Q: A tryptophan stands out among the small and aliphatic side chains of this site, on a DUF6457 domain-containing protein from Actinomycetota. The binder is a 74-residue minibinder.

Target sequence: MNVLREWTELVCRELGVDPATVDRDALLDLTKEVAHGVTRPAAPLTAYVLGLAQGAGSAPPDAVERLTALAQEWERKAAETTGDR

Starting binder sequence: SNNERAVAGLTIRELTYGIAVAIIVIMATFPEPADQKLARDVFRDFVKAVKNGDAEALRRIEVRVLDYFEALAQ

This is the structural model for those sequences.
Amino acid sequence: MNVLREWTELVCRELGVDPATVDRDALLDLTKEVAHGVTRPAAPLTAYVLGLAQGAGSAPPDAVERLTALAQEWERKAAETTGDR
Amino acid sequence: SNNERAVAGLTIRELTYGIAVAIIVIMATFPEPADQKLARDVFRDFVKAVKNGDAEALRRIEVRVLDYFEALAQ
């Protein structure tokens, strides 16, 4: 969406962040996986923690894939733990 | 969670990236007027804190954002 692109570019410009380091599509896909597999509010929290790791320089290049897998595993584990089925 | 880095507080760069990514996600995926207002208000305060190098302000913004996430979990 043009609004999101403009917002992201504004934020990056204000902060001196290279916009190429922000993969908005991958981030939004992760957000959907977390909202579905964990809970809707966890999505922006996960994004926040990912941003912290990126700012620290400690985020692995496959961080989004790893977090996506964690959200899927969380959903499966929650079904096993809380559900009787 | 309570390691030396977390106890000393996050660096300005860490807070900046974390808050920025959170705001982007809120703006893109939570269309409700209250969520959009929060994102705009936080962004305004966030830009000021970043320009001033004000880590204390960034930590206060982090608290506001985390409180918002907890309220959303209702």

How do the two meet?

A: The binder's first helix runs across the site, from target G55 to P44, passing that tryptophan, W7. Its second helix covers target W7, V11 and L15, and its third lies against target P41, P44 and Y48. All the structures and effects discussed here come from a structural model, and however plausible, none has been verified by measurement.

Q: Each variant is a change to the incumbent, the best binder so far. What does F30W+E62F do?

A: It is predicted to be deleterious. Binder F30, in a loop, rests on target R40 and P44, while binder E62, in the third helix, hydrogen-bonds to target Y48. Phenylalanine cannot make that bond, and tryptophan needs more room. Either could matter, but the variant has no reliable placement on the target.

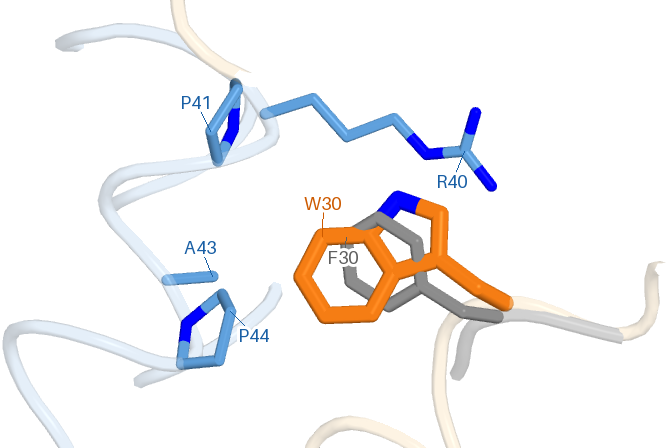
F30W overlaid on the earlier pose, with the old side chain gray, the new one orange, and target R40, P41, A43 and P44 blue. These views use one predicted model apiece and draw its polar contacts as dashes; the discussion ignores those that don't recur across predictions.

Q: How does A20F+F30E fare?

A: This pair is computed to be unfavorable. Binder A20, in the first helix, only grazes target V11 and L15. A ring there may not fit, and glutamate at binder position 30 gives up the aromatic surface facing target R40 and P44. The binding mode becomes uncertain, and the two effects cannot be separated.

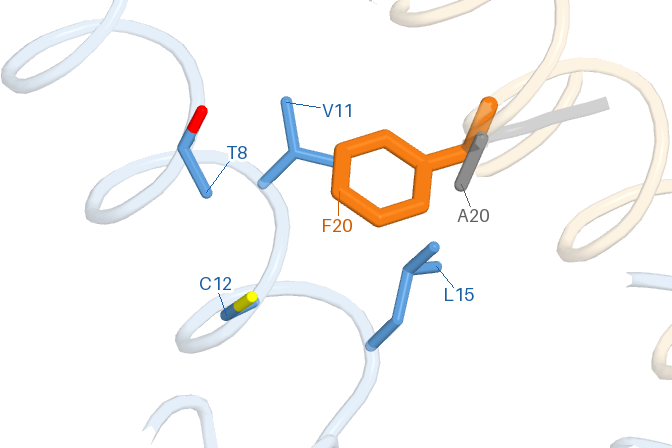
A20F beside target T8, V11, C12 and L15.

Q: What about M27W+K51Y?

A: The predicted effect is deleterious. In the incumbent, first-helix M27 lies against target W7, and second-helix K51 forms a salt bridge with target E14. The variant replaces a flexible chain with a bulky ring and removes the charge. It has no dependable pose to show which matters more.

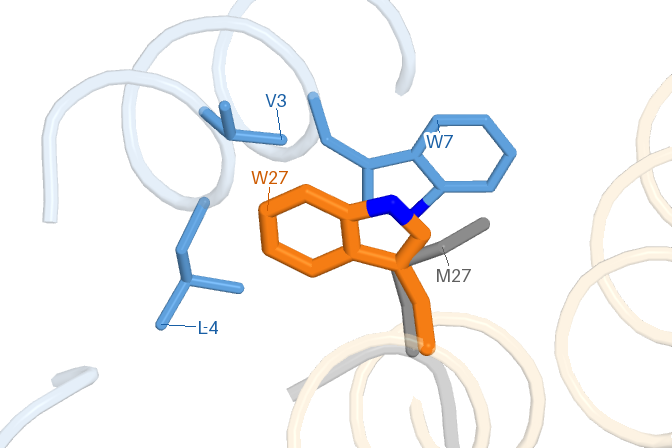
M27W overlaid on the earlier pose, near target V3, L4 and W7.

Q: And V25W?

A: It is computed to be unfavorable. Binder V25, in the first helix, nestles among target L27, T31, P44 and A47. Tryptophan is probably too large for that space, and the model no longer places the binder with confidence.

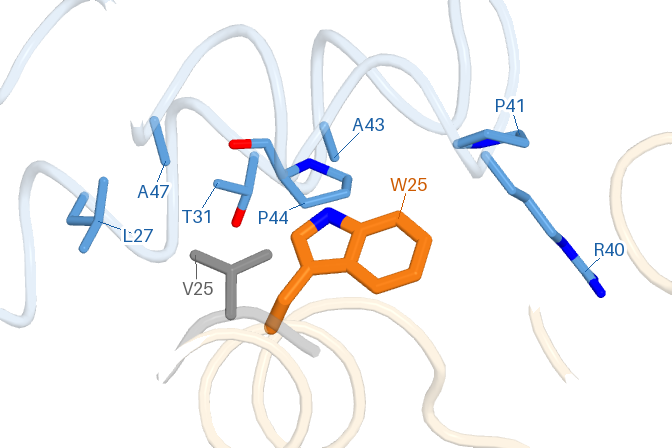
V25W among target L27, T31, R40, P41, A43, P44 and A47.

Q: What happens with I24K?

A: Lysine here is predicted to be deleterious. Binder I24, also in the first helix, touches target W7. The new contacts are uncertain, but bringing a charge into a largely nonpolar interface would carry a cost for shedding water.

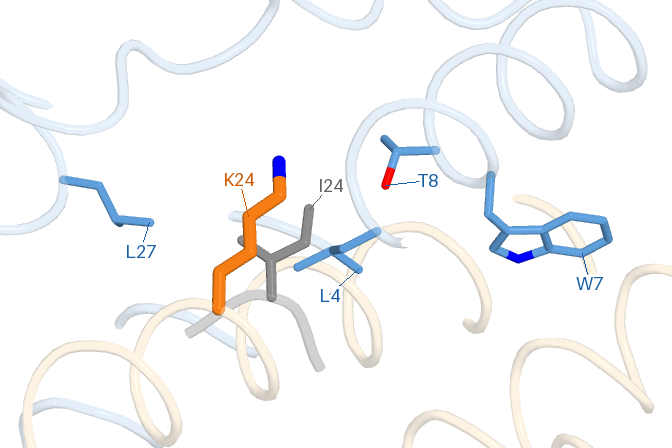
I24K with target L4, W7, T8 and L27.

Q: How does Y17T compare?

A: The change is computed to be unfavorable. From the first helix, binder Y17 spreads over target V17, G51, Q54 and G55. Glycines leave backbone exposed for a flat ring to cover, and threonine probably cannot reach as far. No trustworthy arrangement emerges for this variant.

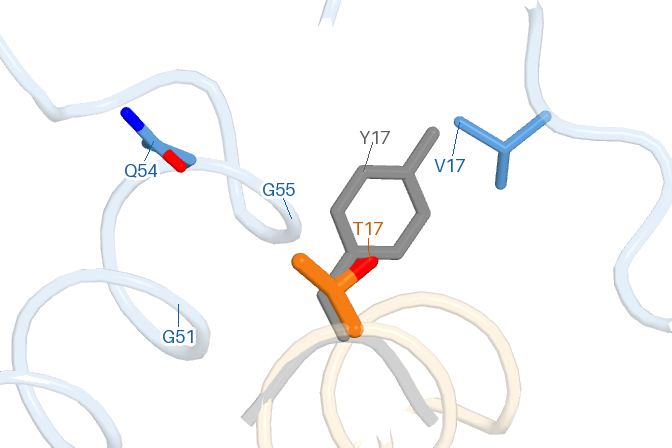
Y17T facing target V17, G51, Q54 and G55.

Q: What comes of A22G+E62R?

A: Together they are predicted to be deleterious, leaving the pose in doubt. Binder A22 and E62 both contact target Y48. Glycine removes a methyl group and may loosen the first helix, while arginine replaces a hydrogen-bond acceptor with a donor. Neither mutation is isolated here.

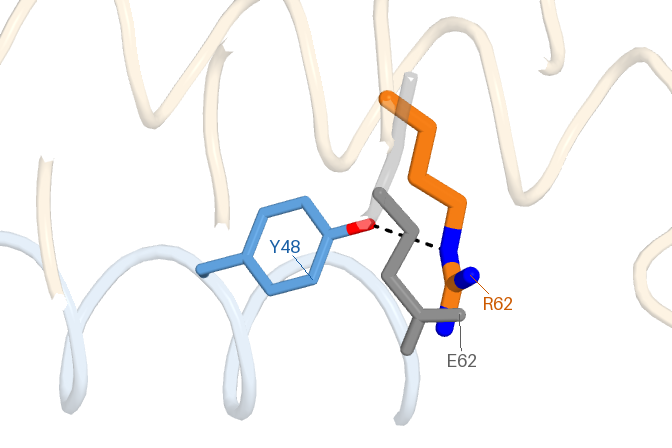
E62R next to target Y48.

Q: And L72W?

A: That mutation is computed to be unfavorable. Binder L72, near the end of the third helix, leans on target P41. Tryptophan can stack on proline, but its bulk may be awkward here; the modelled complex is too uncertain to tell.

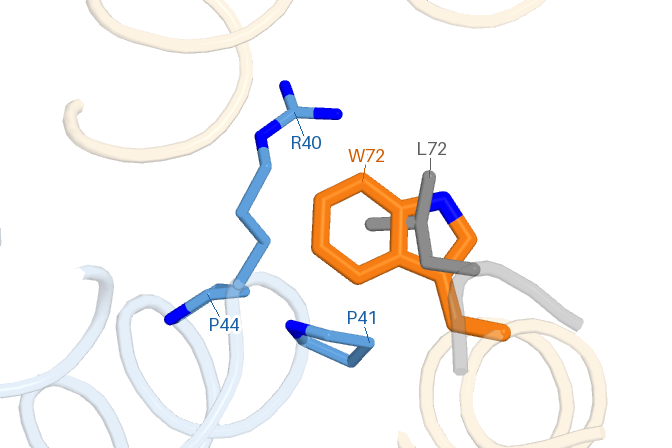
L72W beside target R40, P41 and P44.

Q: What does T16I do?

A: It is predicted to be deleterious, so the starting design remains the incumbent. Binder T16, in the first helix, meets target L15, whereas the variant has no convincing pose. Isoleucine would seem to suit a leucine neighbor, so the contacts do not explain this result.

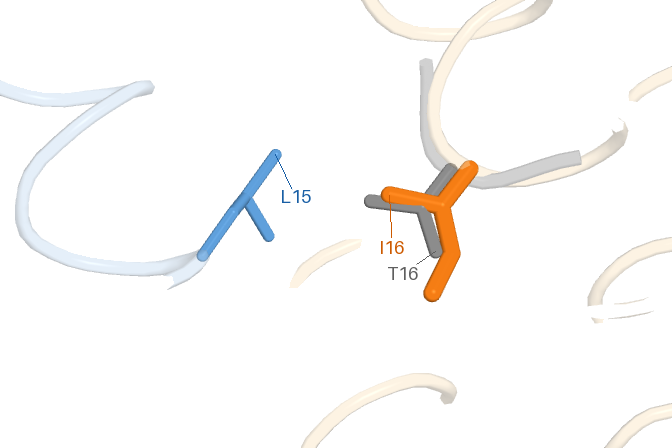
T16I overlaid on the earlier pose, beside target L15.

Q: What about L66I?

A: It is computed to be strongly favorable and becomes the incumbent. In the third helix, binder L66 presses on target Y48, but I66 only brushes it. The gains appear elsewhere: binder Y17 hydrogen-bonds to the backbone of target D18, while binder I23 touches target V11 and forms a backbone hydrogen bond with target W7. Binder V47, V50 and K51 lose contacts with target E14 or L15, including the salt bridge. The differently branched side chain may let the whole binder settle into a better position.

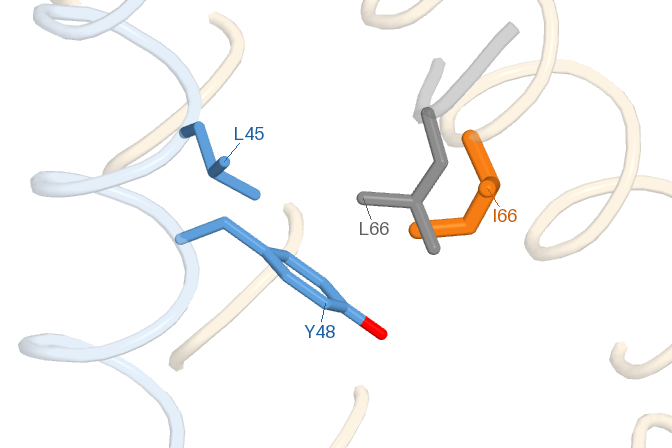
L66I with target L45 and Y48.

Q: How does A28Q fare?

A: Against the new incumbent, it is predicted to be strongly deleterious. Binder A28, late in the first helix, sits against target L4. With glutamine the binder has no reliable placement, suggesting that a longer, polar side chain is hard to accommodate there.

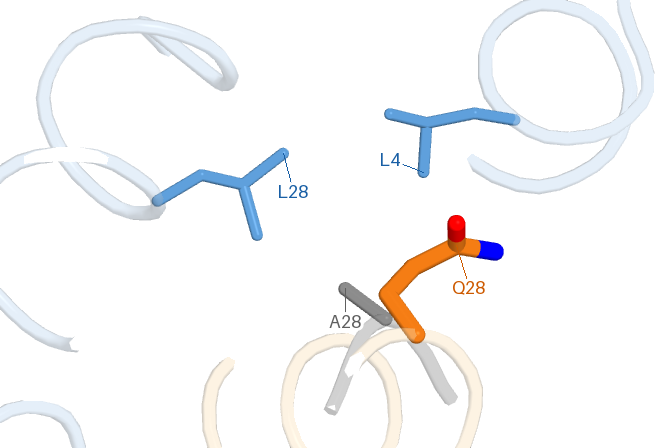
A28Q near target L4 and L28.

Q: And V21Y+F46T?

A: The pair is predicted to be beneficial, and both mutations are carried forward. Binder V21, in the first helix, contacts target L27, A47 and G51. Y21 keeps those partners and reaches target V22, L50 and Q54, hydrogen-bonding to Q54. In the second helix, T46 touches target L15 as F46 does, while binder I19 loosens its contact with target Y48. Fuller coverage by tyrosine is a plausible explanation, though neither mutation is assessed alone.

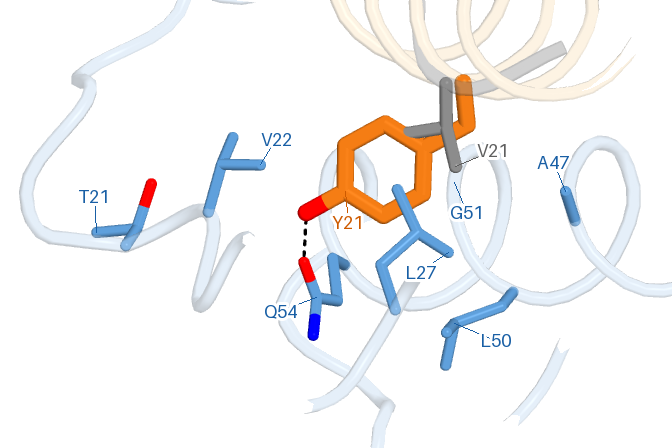
V21Y among target T21, V22, L27, A47, L50, G51 and Q54.

Q: What is the effect of I23H+F43I?

A: It is computed to be unfavorable by a wide margin. In the first helix, H23 keeps the backbone hydrogen bond to target W7 but loses isoleucine's packing against target W7 and V11. In the second, F43 spans target W7, L10, V11, E14 and L15, whereas I43 reaches only W7 and V11. Binder I24 also loses target V11, and binder F69 loses target Y48. Thinner nonpolar cover around the tryptophan probably contributes.

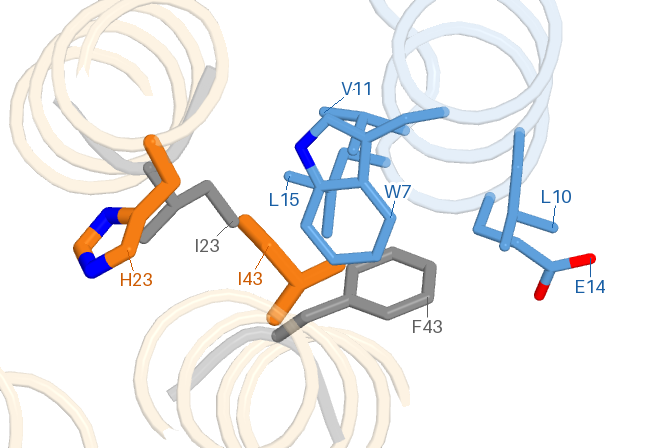
I23H+F43I facing target W7, L10, V11, E14 and L15.

Q: How does I19L compare?

A: This mutation is predicted to be beneficial and joins the incumbent. Binder I19, in the first helix, hardly reaches target Y48, while L19 packs against it, perhaps because leucine branches farther from the backbone. Binder F69 and A73 also gain contact with target P41. In exchange, binder V25, A28 and R40 lose touch with target A43, L4 and W7, respectively.

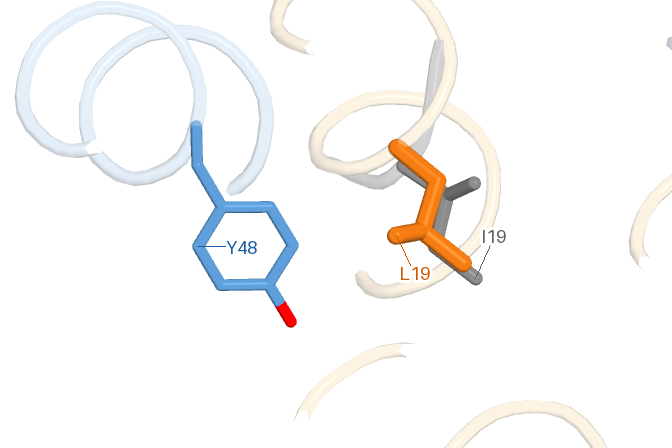
I19L beside target Y48.

Q: What happens with I24H?

A: The result is computed to be unfavorable. Like I24 in the incumbent, H24 contacts target T8 and V11, and it adds a hydrogen bond to T8. Binder V25 and A28 even regain target A43 and L4, so contacts alone do not explain the outcome. Burying a polar group may cost more than it returns, which would also fit I24K.

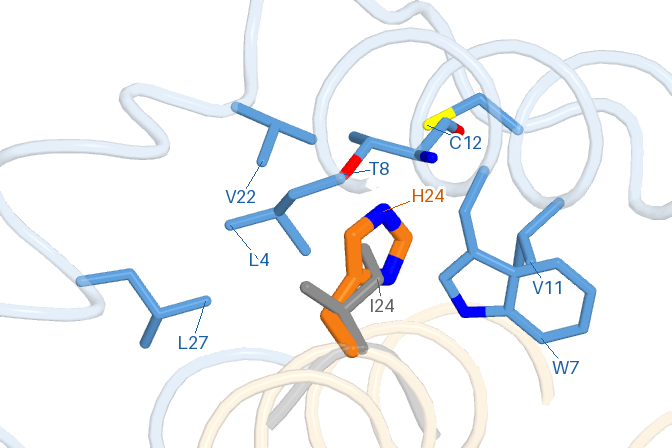
I24H with target L4, W7, T8, V11, C12, V22 and L27.

Q: And F43I+A73L?

A: The combination is predicted to be deleterious. Binder I43 keeps target W7 and V11 but loses E14 and L15. At the end of the third helix, L73 retains alanine's contact with target P41 and adds target T39. Binder I24 trades target V11 for L27, and binder V25 and A28 pick up target A43 and L28. Both variants containing F43I fall behind, which suggests the ring matters, although each carries another mutation.

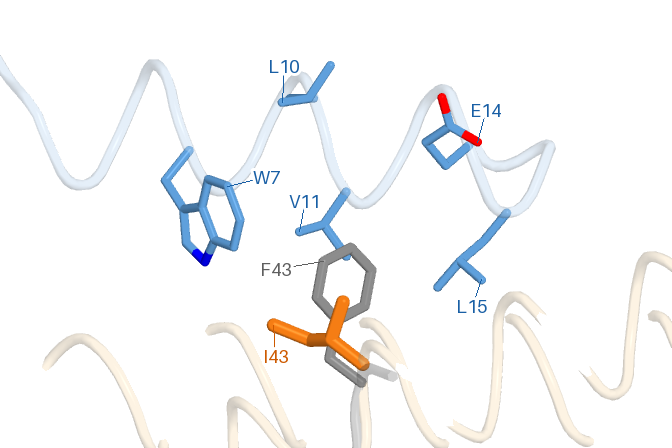
F43I beside target W7, L10, V11, E14 and L15.

Q: Which design ranks best overall?

A: The one carrying I19L+V21Y+F46T+L66I. It is computed to be far more favorable than the start, with a confidently modelled interface. In that model, binder Y21 hydrogen-bonds to the backbone of target T21 instead of to Q54, so its exact partner is uncertain.

Its sequence: SNNERAVAGLTIRELTYGLAYAIIVIMATFPEPADQKLARDVFRDTVKAVKNGDAEALRRIEVRVIDYFEALAQ

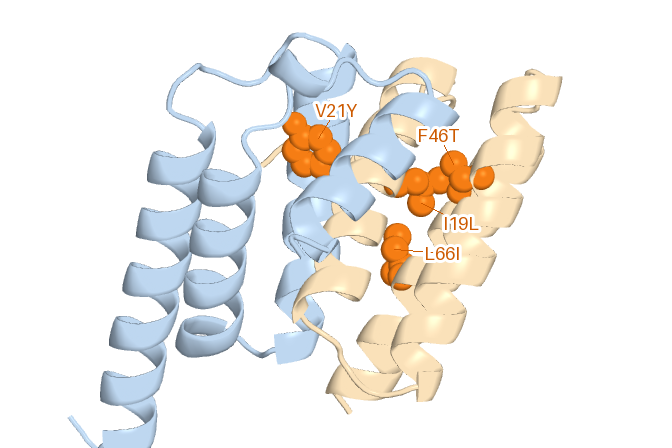
The whole final complex, with the target pale blue, the binder pale orange, and side chains that differ from the start as orange spheres.

Q: What does this target want from a binder?

A: The predictions favor a mostly nonpolar first helix, with tyrosines at binder positions 17 and 21 covering the area around target G51 and offering hydrogen bonds at its edge. Around target W7 and V11, they favor hydrophobic binder residues I23, I24 and M27, backed by aromatic F43. Binder position 25 appears to need a compact side chain, and position 28 a small one.

Near target Y48, the preferred binder has leucine at 19 and isoleucine at 66, and it retains A22 and the hydrogen bond from E62. Binder F30, F69 and L72 cover the patch around target P41 and P44, while binder T16 and T46 meet target L15.

The predictions argue against tryptophan at binder positions 25 or 72, lysine or histidine at 24, glutamine at 28, isoleucine at 16, and loss of the ring at 17. Extra contacts do not guarantee better predicted binding, and a change in branching alone can matter a great deal.